# Side-chain replacements in a minibinder against a bacterial AMP-binding enzyme C-terminal domain

## The starting design

The starting design is a helical minibinder of 93 residues, set against the strands of a bacterial AMP-binding enzyme C-terminal domain-containing protein. All structures and effects on binding described here come from computational prediction, and none has been tested at the bench.

Target sequence: MQLQVVEHQEPEISRTRDYLQTIHGVLNADVWTSGDKILARVEVNDWSILSDTDLRMACKKKLGAKLTPSLIMIERIIGERQRSAA

Starting binder sequence: SLNEIAQRVMQRAMQSPEEARRLIEEIFREVPLSEEVKRLIRGKAEEFLRVVKEFELDEGSKRKVHEFLFKGRLRAMTEEEERGFLNFLAERQ

Folding the sequences together gives this model.
Amino acid sequence: MQLQVVEHQEPEISRTRDYLQTIHGVLNADVWTSGDKILARVEVNDWSILSDTDLRMACKKKLGAKLTPSLIMIERIIGERQRSAA
Amino acid sequence: SLNEIAQRVMQRAMQSPEEARRLIEEIFREVPLSEEVKRLIRGKAEEFLRVVKEFELDEGSKRKVHEFLFKGRLRAMTEEEERGFLNFLAERQ
């Protein structure tokens, strides 16, 4: 069975996903909603010192409180995965 | 597999936190697991239950948070411990 995630994503939260992916050290960001809350899972380089607080403050400053995730789960990726070659 | 273990814990947590805790303690009585593995499972289960409640997660969000909390972190479990755990779950179906 294959999970389908292609259904209508809110255009507003795609701005959050896109912004998170521009942050230095962020390899990938997945952003979605649960009710009225925005949630995120972010993969960062293992050398990154980014915290959930850092990412939320950046989102709040850039996008405003409405588009700032309530919860950001951070996974540090060990290895050589590079996003700059996209 | 360890993902199957995690899925059963998640299913119980959807019904009630007390039932999820009872299942975990029952597993700990029936399956020979090291204290390190038990502590890890308890910690992750409690964090999962807290996040589910605090953010009022829907089903899709529960799955994503569950996968985040339990992905790869149970590697401390030996092959024998994993087999005993899976046998326990199969008997309770």

From binder helix 3, V51 rests against target L71, and F55 against target K37, S70 and L71. D58, in the following loop, hydrogen-bonds with target S34 through a backbone group. On helix 4, S61 hydrogen-bonds to target W32, while K64 lies along that ring and forms a salt bridge with target D30. V65 meets target M73, and F68 spreads over target R41, M73, I74 and E75.

Each round modifies the current lead, the best design so far, and is compared with it. Residues belong to the binder unless marked as the target's.

## Helix 3 and the adjoining loop

Round 1 combines E54→F and F55→T on helix 3. E54 only grazes target K37, whereas F55 sits against target K37, S70 and L71. The result is a large predicted loss, and the variant cannot be placed reliably on the target. Threonine probably covers too little of the surface that the ring occupied, though the new phenylalanine at 54 may also contribute.

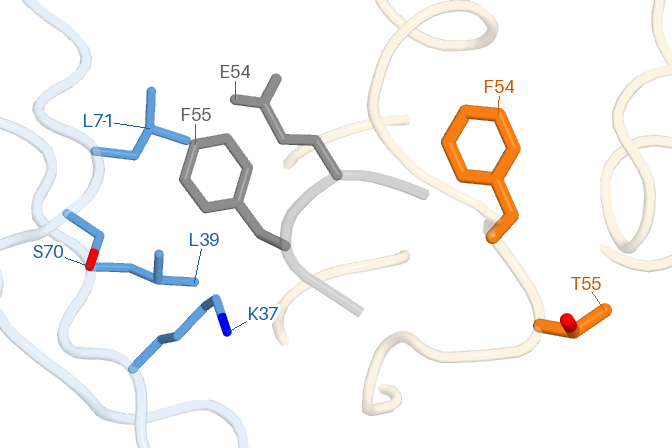
E54→F and F55→T laid onto the earlier pose near target K37, L39, S70 and L71, with old side chains gray, new ones orange and target residues blue. These views use one predicted model apiece and draw its polar contacts as dashes; the text follows the consensus of the predictions, so the two can differ.

Round 2 makes the replacement D58→L at the loop residue that touches target S34 and shares a backbone hydrogen bond with it. The variant ranks far worse, with no dependable binding mode. Leucine keeps the backbone groups, so the cause may be loop shape: aspartate often stabilizes turns and helix starts in ways that leucine cannot.

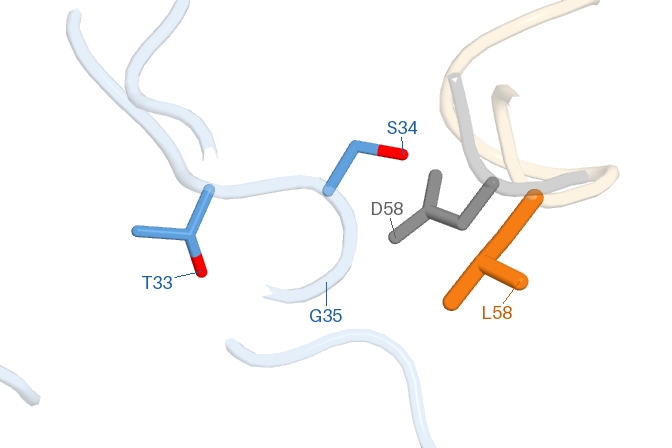
D58→L beside target T33, S34 and G35.

In round 3, K53→E reverses a charge on helix 3, at a position that does not consistently reach the target. This is predicted to boost binding, and the variant becomes the current lead. E53 makes no lasting contact either, so any benefit is presumably indirect, perhaps through overall charge or helix stability.

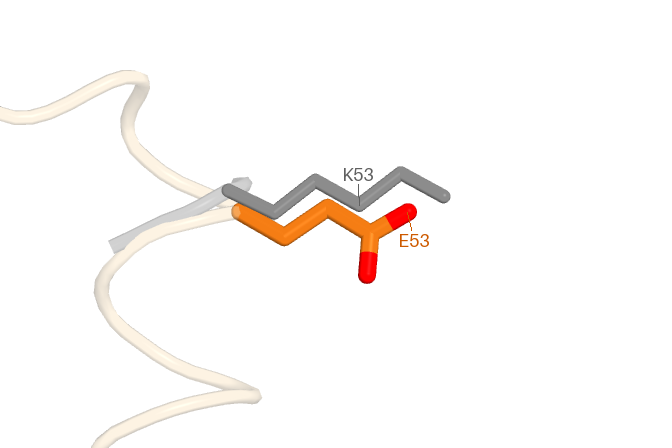
K53→E, with no target residue near enough to draw.

Round 4 pairs F55→W, at the ring facing target K37, S70 and L71, with V65→R, at the helix 4 residue touching target M73. A large predicted loss follows, and the position of the binder becomes uncertain. Tryptophan may be too bulky, or arginine may force a charge into a nonpolar contact; the pair cannot separate these explanations.

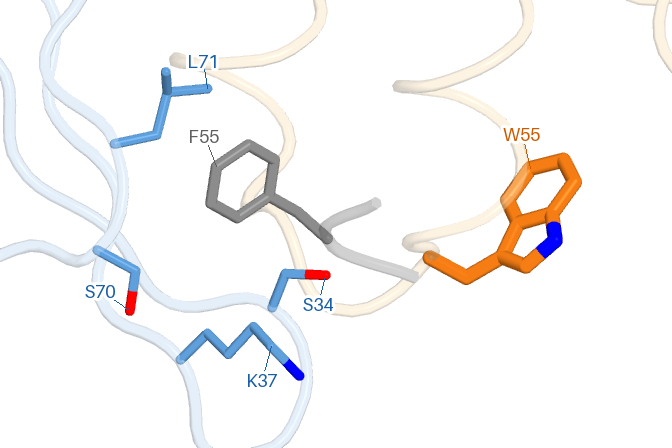
F55→W laid onto the earlier pose near target S34, K37, S70 and L71.

## Helix 4 and neighboring helices

Round 5 introduces A20→V on helix 2 and G72→A on helix 4, neither of which is in regular contact with the target. The pair ranks far worse and yields no trustworthy complex. The contacts offer no explanation, although both replacements add bulk that could disturb the binder's own packing.

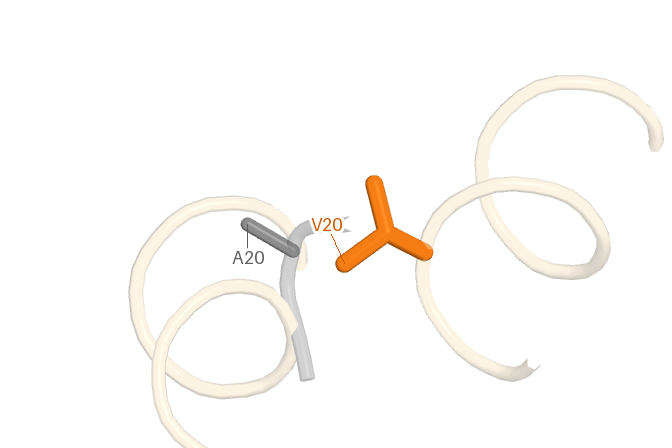
A20→V, with no target residue close enough to show.

Round 6 takes G72→A alone, again starting from a glycine that stands clear of the target. It is predicted to diminish binding sharply, and the binder again has no well-defined placement. In this sequence, one added methyl group is therefore enough to give a loss like that of round 5, for reasons the contacts do not reveal. The effect of A20→V remains unknown.

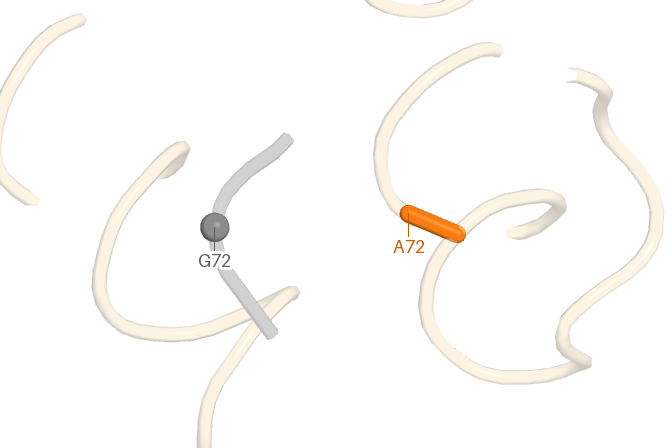
G72→A laid onto the earlier pose, with no target residue in drawing range.

Round 7 places glutamine at two contact positions: F55→Q, against target K37, S70 and L71, and S61→Q, at the hydrogen bond to target W32. The predicted loss is large, and no convincing arrangement emerges. Glutamine lacks the flat nonpolar face of phenylalanine and may be too long for the serine's site. Every variant altering F55 has fared badly, but each carries a second replacement.

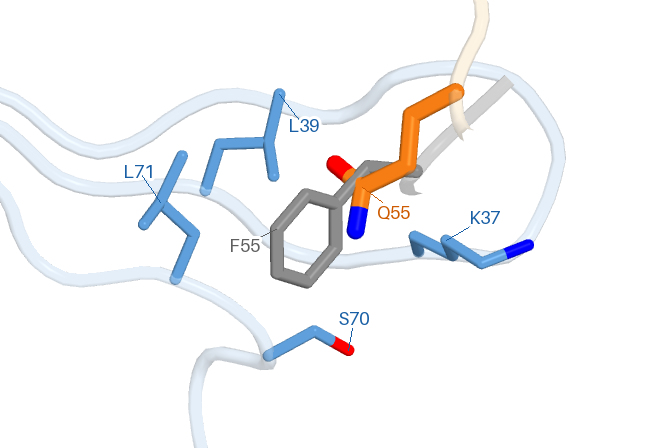
F55→Q laid onto the earlier pose near target K37, L39, S70 and L71.

In round 8, K64→Q accompanies R75→G. K64 pairs with target D30 and lies on target W32, while R75 is close to the like-charged target R81. This variant ranks far worse, with its docking left unresolved. Losing the salt bridge is a plausible cause, as is loosening helix 4 with a glycine.

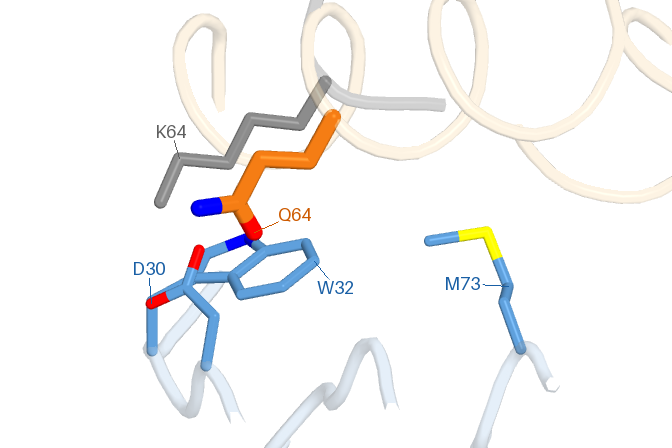
K64→Q laid onto the earlier pose near target D30, W32 and M73.

Round 9 makes K64→R by itself, at the same contact with target D30 and W32. The ranking is essentially unchanged, and the current lead stays. Arginine reproduces both the salt bridge and the contact with the ring, suggesting that either long, positive side chain serves here.

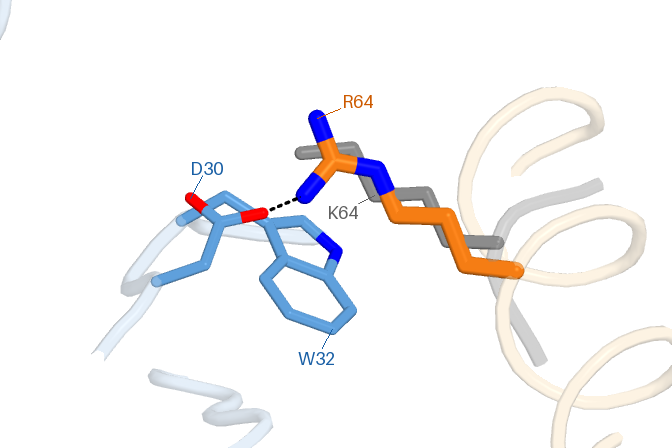
K64→R with target D30 and W32.

Round 10 repeats K64→R at the target D30 and W32 site and adds R73→I, at a helix 4 position with no persistent target contact. Together they give a predicted gain, and both pass into the current lead. R64 keeps the lysine's contacts and adds a hydrogen bond with target R41 through a backbone group. S61 and V65 now press against target W32, and K44 forms a salt bridge with target E75, while D58 loses its packing contact with target S34.

Since K64→R alone makes no difference, the gain points to R73→I or to the combination. I73 does not engage the target, so it may act by changing how helix 4 is seated.

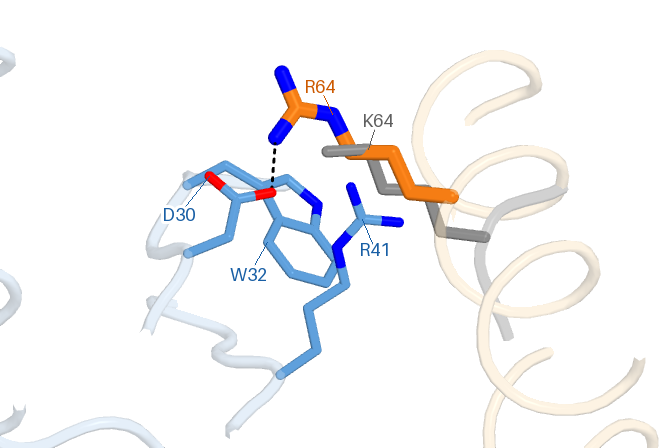
K64→R with target D30, W32 and R41.

## The central contacts and their edges

Round 11 makes V65→N, where the valine now touches both target W32 and M73. Binding is predicted to diminish greatly, and the model finds no reliable fit. Asparagine is close to valine in size but polar, and burying its amide between two nonpolar side chains is probably costly. This single replacement supports a hydrophobic requirement at 65, consistent with round 4.

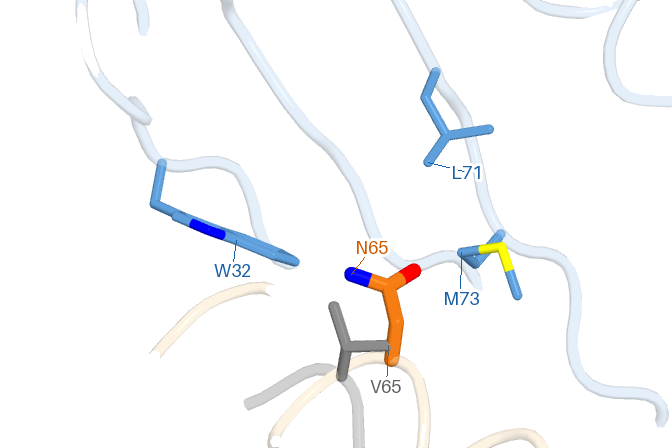
V65→N among target W32, L71 and M73.

With E54→Q, round 12 removes the charge from a residue that brushes target K37. The variant ranks about level with the current lead and is not carried forward. Q54 has no consistent target contact, so the glancing approach to the lysine appears to contribute little.

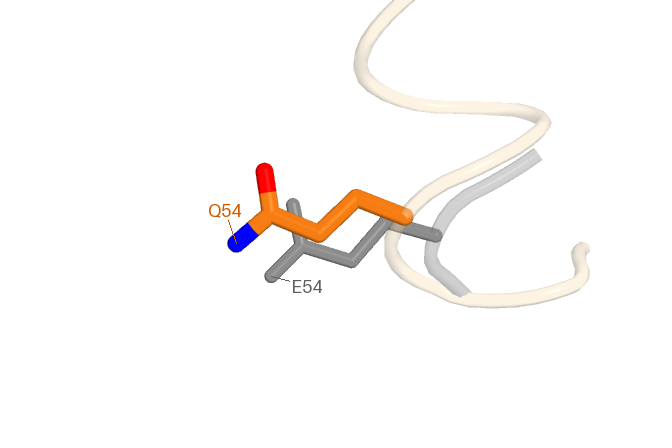
E54→Q, with no target residue near enough to draw.

Round 13 introduces L57→Q in the loop, where the leucine makes only light contact with target S34 and L39. The outcome is a large predicted loss, without a credible bound structure. Such slight contacts hardly account for it. The leucine may instead hold the loop against the binder's core, a role for which a polar side chain is poorly suited.

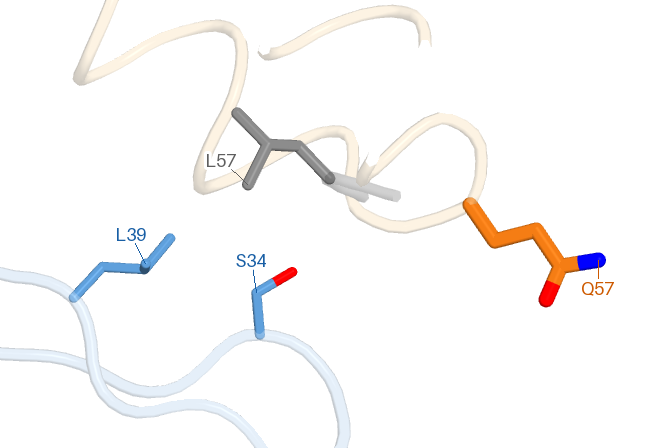
L57→Q laid onto the earlier pose near target S34 and L39.

Round 14 joins E36→V, on helix 3 away from the target, with E67→N, at a helix 4 residue that forms a salt bridge with target R41. The pair ranks worse. Neither new residue engages the target; S61 also loses its packing against target W32, while D58 regains contact with target S34. The shorter, neutral asparagine cannot keep the salt bridge, which is the most direct explanation, although E36→V is not excluded.

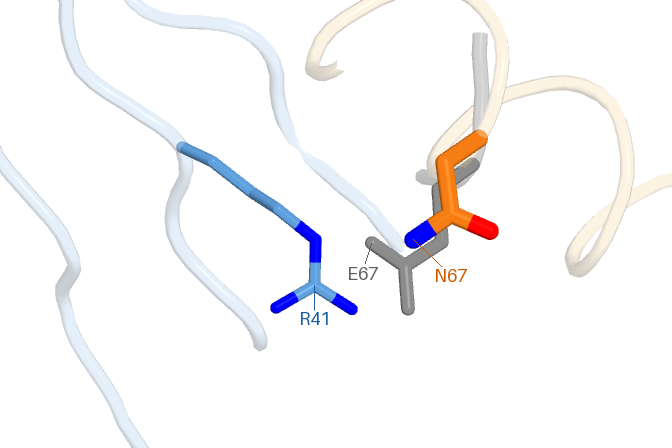
E67→N with target R41.

## The end of helix 4 and surrounding positions

Round 15 makes M77→E in the loop after helix 4, at a residue with no sustained target contact. It brings a large predicted loss. E77 also stays off the target, but the binder moves. K71 takes over from K44 as the partner of target E75, S61 no longer packs against target W32, and the hydrogen bond between R64 and target R41 disappears. The methionine may support the binder's fold in a way that a charged residue cannot.

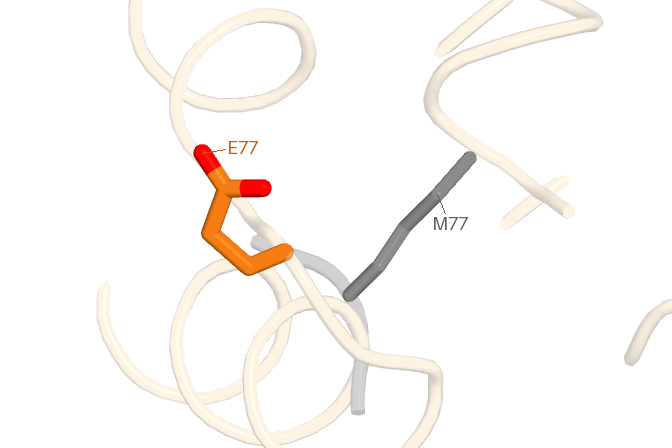
M77→E, with the old binder laid onto the new pose and no target residue in range.

Round 16 combines G72→N, at a glycine that now just reaches target E75, with T78→H, at a loop position clear of the target. These are predicted to diminish binding. Neither new side chain holds a target contact, and the binder settles differently. F48 gains target M73 and L57 gains target L39, but E47 approaches the like-charged target D52. F55 loses target L71, S61 its packing against target W32, and K44 its salt bridge. The rearrangement probably explains the loss, but cannot be assigned to either replacement.

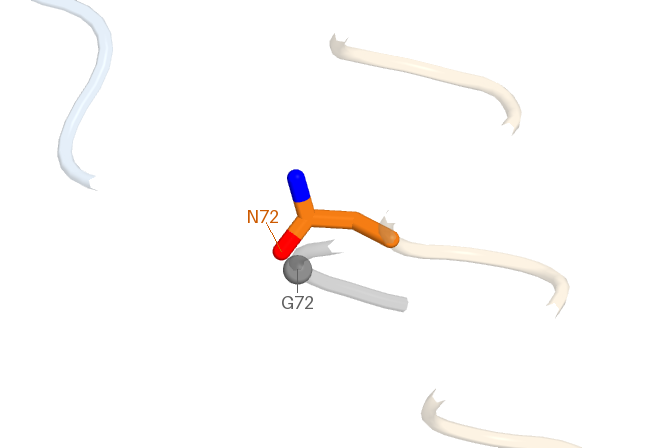
G72→N, with the old binder laid onto the new pose and no target residue close enough to show.

In round 17, L69→F alters a contact with target M73, and R75→K alters a residue that now pairs with target E75 and rests on target I77. There is no clear predicted change, and the current lead is retained. F69 leaves the target, and K75 merely skims target R76. In the altered arrangement, K71 pairs with target E75 but nears target R41, and D58 regains target S34. The K44 salt bridge, the S61 packing and the R64 hydrogen bond are lost. The new contacts may roughly offset the old ones.

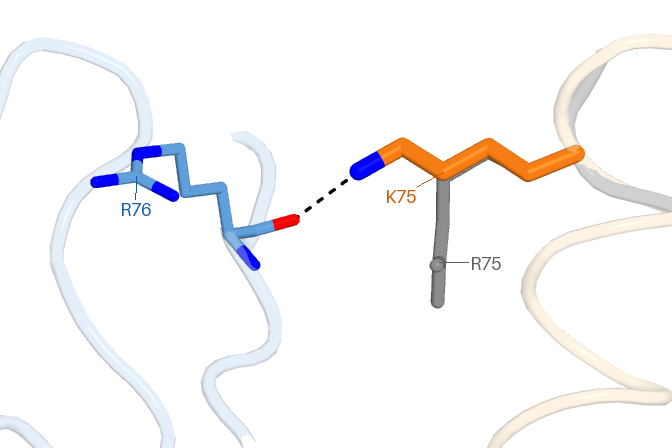
R75→K near target R76, with the old binder laid onto the new pose.

Round 18 brings together A76→S on helix 4 and T78→L in the following loop, both without stable target contacts. The variant ranks far worse. The new residues remain unengaged, and the binder is displaced much as in round 16: F48 meets target M73, E47 nears target D52, and the same F55, S61 and K44 contacts vanish. Both rounds replace T78, hinting that it helps to shape this end of the binder, though neither isolates it.

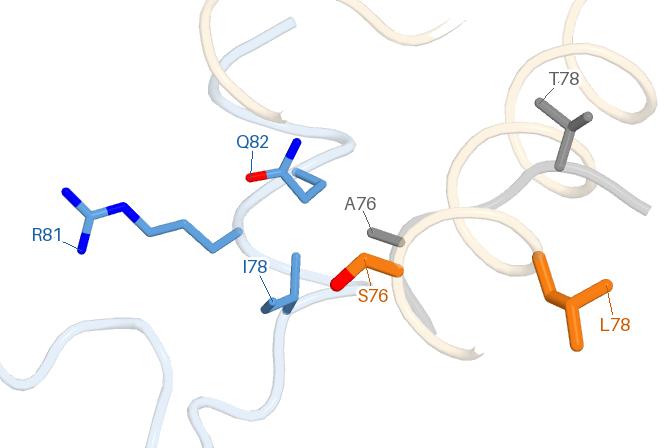
A76→S and T78→L near target I78, R81 and Q82.

Round 19 pairs L49→H, at a helix 3 position off the interface, with G72→A, at the glycine that lightly touches target E75. The variant ranks better and becomes the current lead. H49 makes no regular target contact, while A72 fits against target E75. Alanine favors helices and may fill a small gap here, yet the same replacement gives a large predicted loss in round 6. The difference presumably lies in L49→H, in the K64→R and R73→I acquired since, or in both.

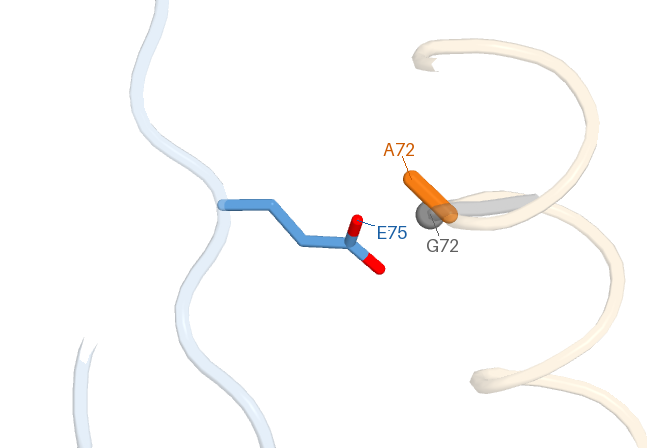
G72→A against target E75.

## The interface as a whole

The best design overall is that of round 19, which carries L49→H, K53→E, K64→R, G72→A and R73→I. It ranks far better than the starting design, and its interface is predicted with confidence.

Final binder sequence: SLNEIAQRVMQRAMQSPEEARRLIEEIFREVPLSEEVKRLIRGKAEEFHRVVEEFELDEGSKRRVHEFLFKAILRAMTEEEERGFLNFLAERQ

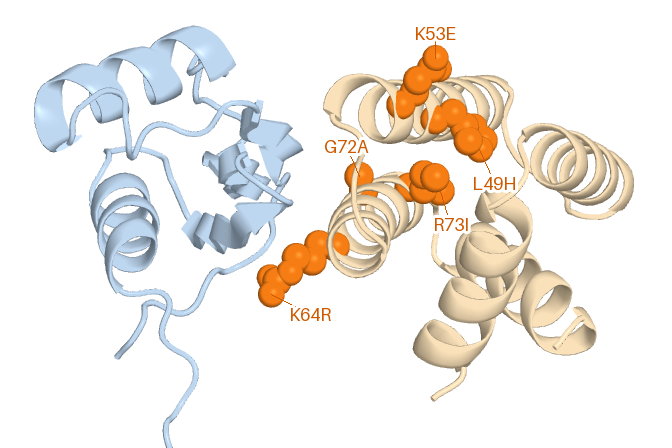
The whole final complex, with the target pale blue, the binder pale orange and side chains that differ from the start as orange spheres.

The predictions favor a nonpolar center laid across the target's strands. V51 and F55 cover target L71, V65 sits between target W32 and M73, and L69 adds to the contact with target M73. F68 spans target R41 to E43 and M73 to E75. The evidence for a hydrophobic side chain is clearest at 65. Phenylalanine is the safest choice at 55, while V51 and F68 are never varied.

Around this center, the favored design has polar partners for the target's polar groups. Lysine or arginine at 64 pairs with target D30 and lies along target W32, and E67 pairs with target R41. A small hydroxyl side chain at 61 hydrogen-bonds to target W32 and S34. R75 pairs with target E43 and rests on target I77, although a variant with lysine there holds its rank. Alanine at 72 suits target E75, but only in the right sequence context.

The predictions argue against polar replacements at 57 and 65, leucine at 58 and glutamate at 77, and they suggest caution in removing the charges at 64 and 67 or altering T78. Positions with little or no target contact figure in every predicted gain and in several large losses, so the residues that support the binding helices deserve as much care as those facing the target.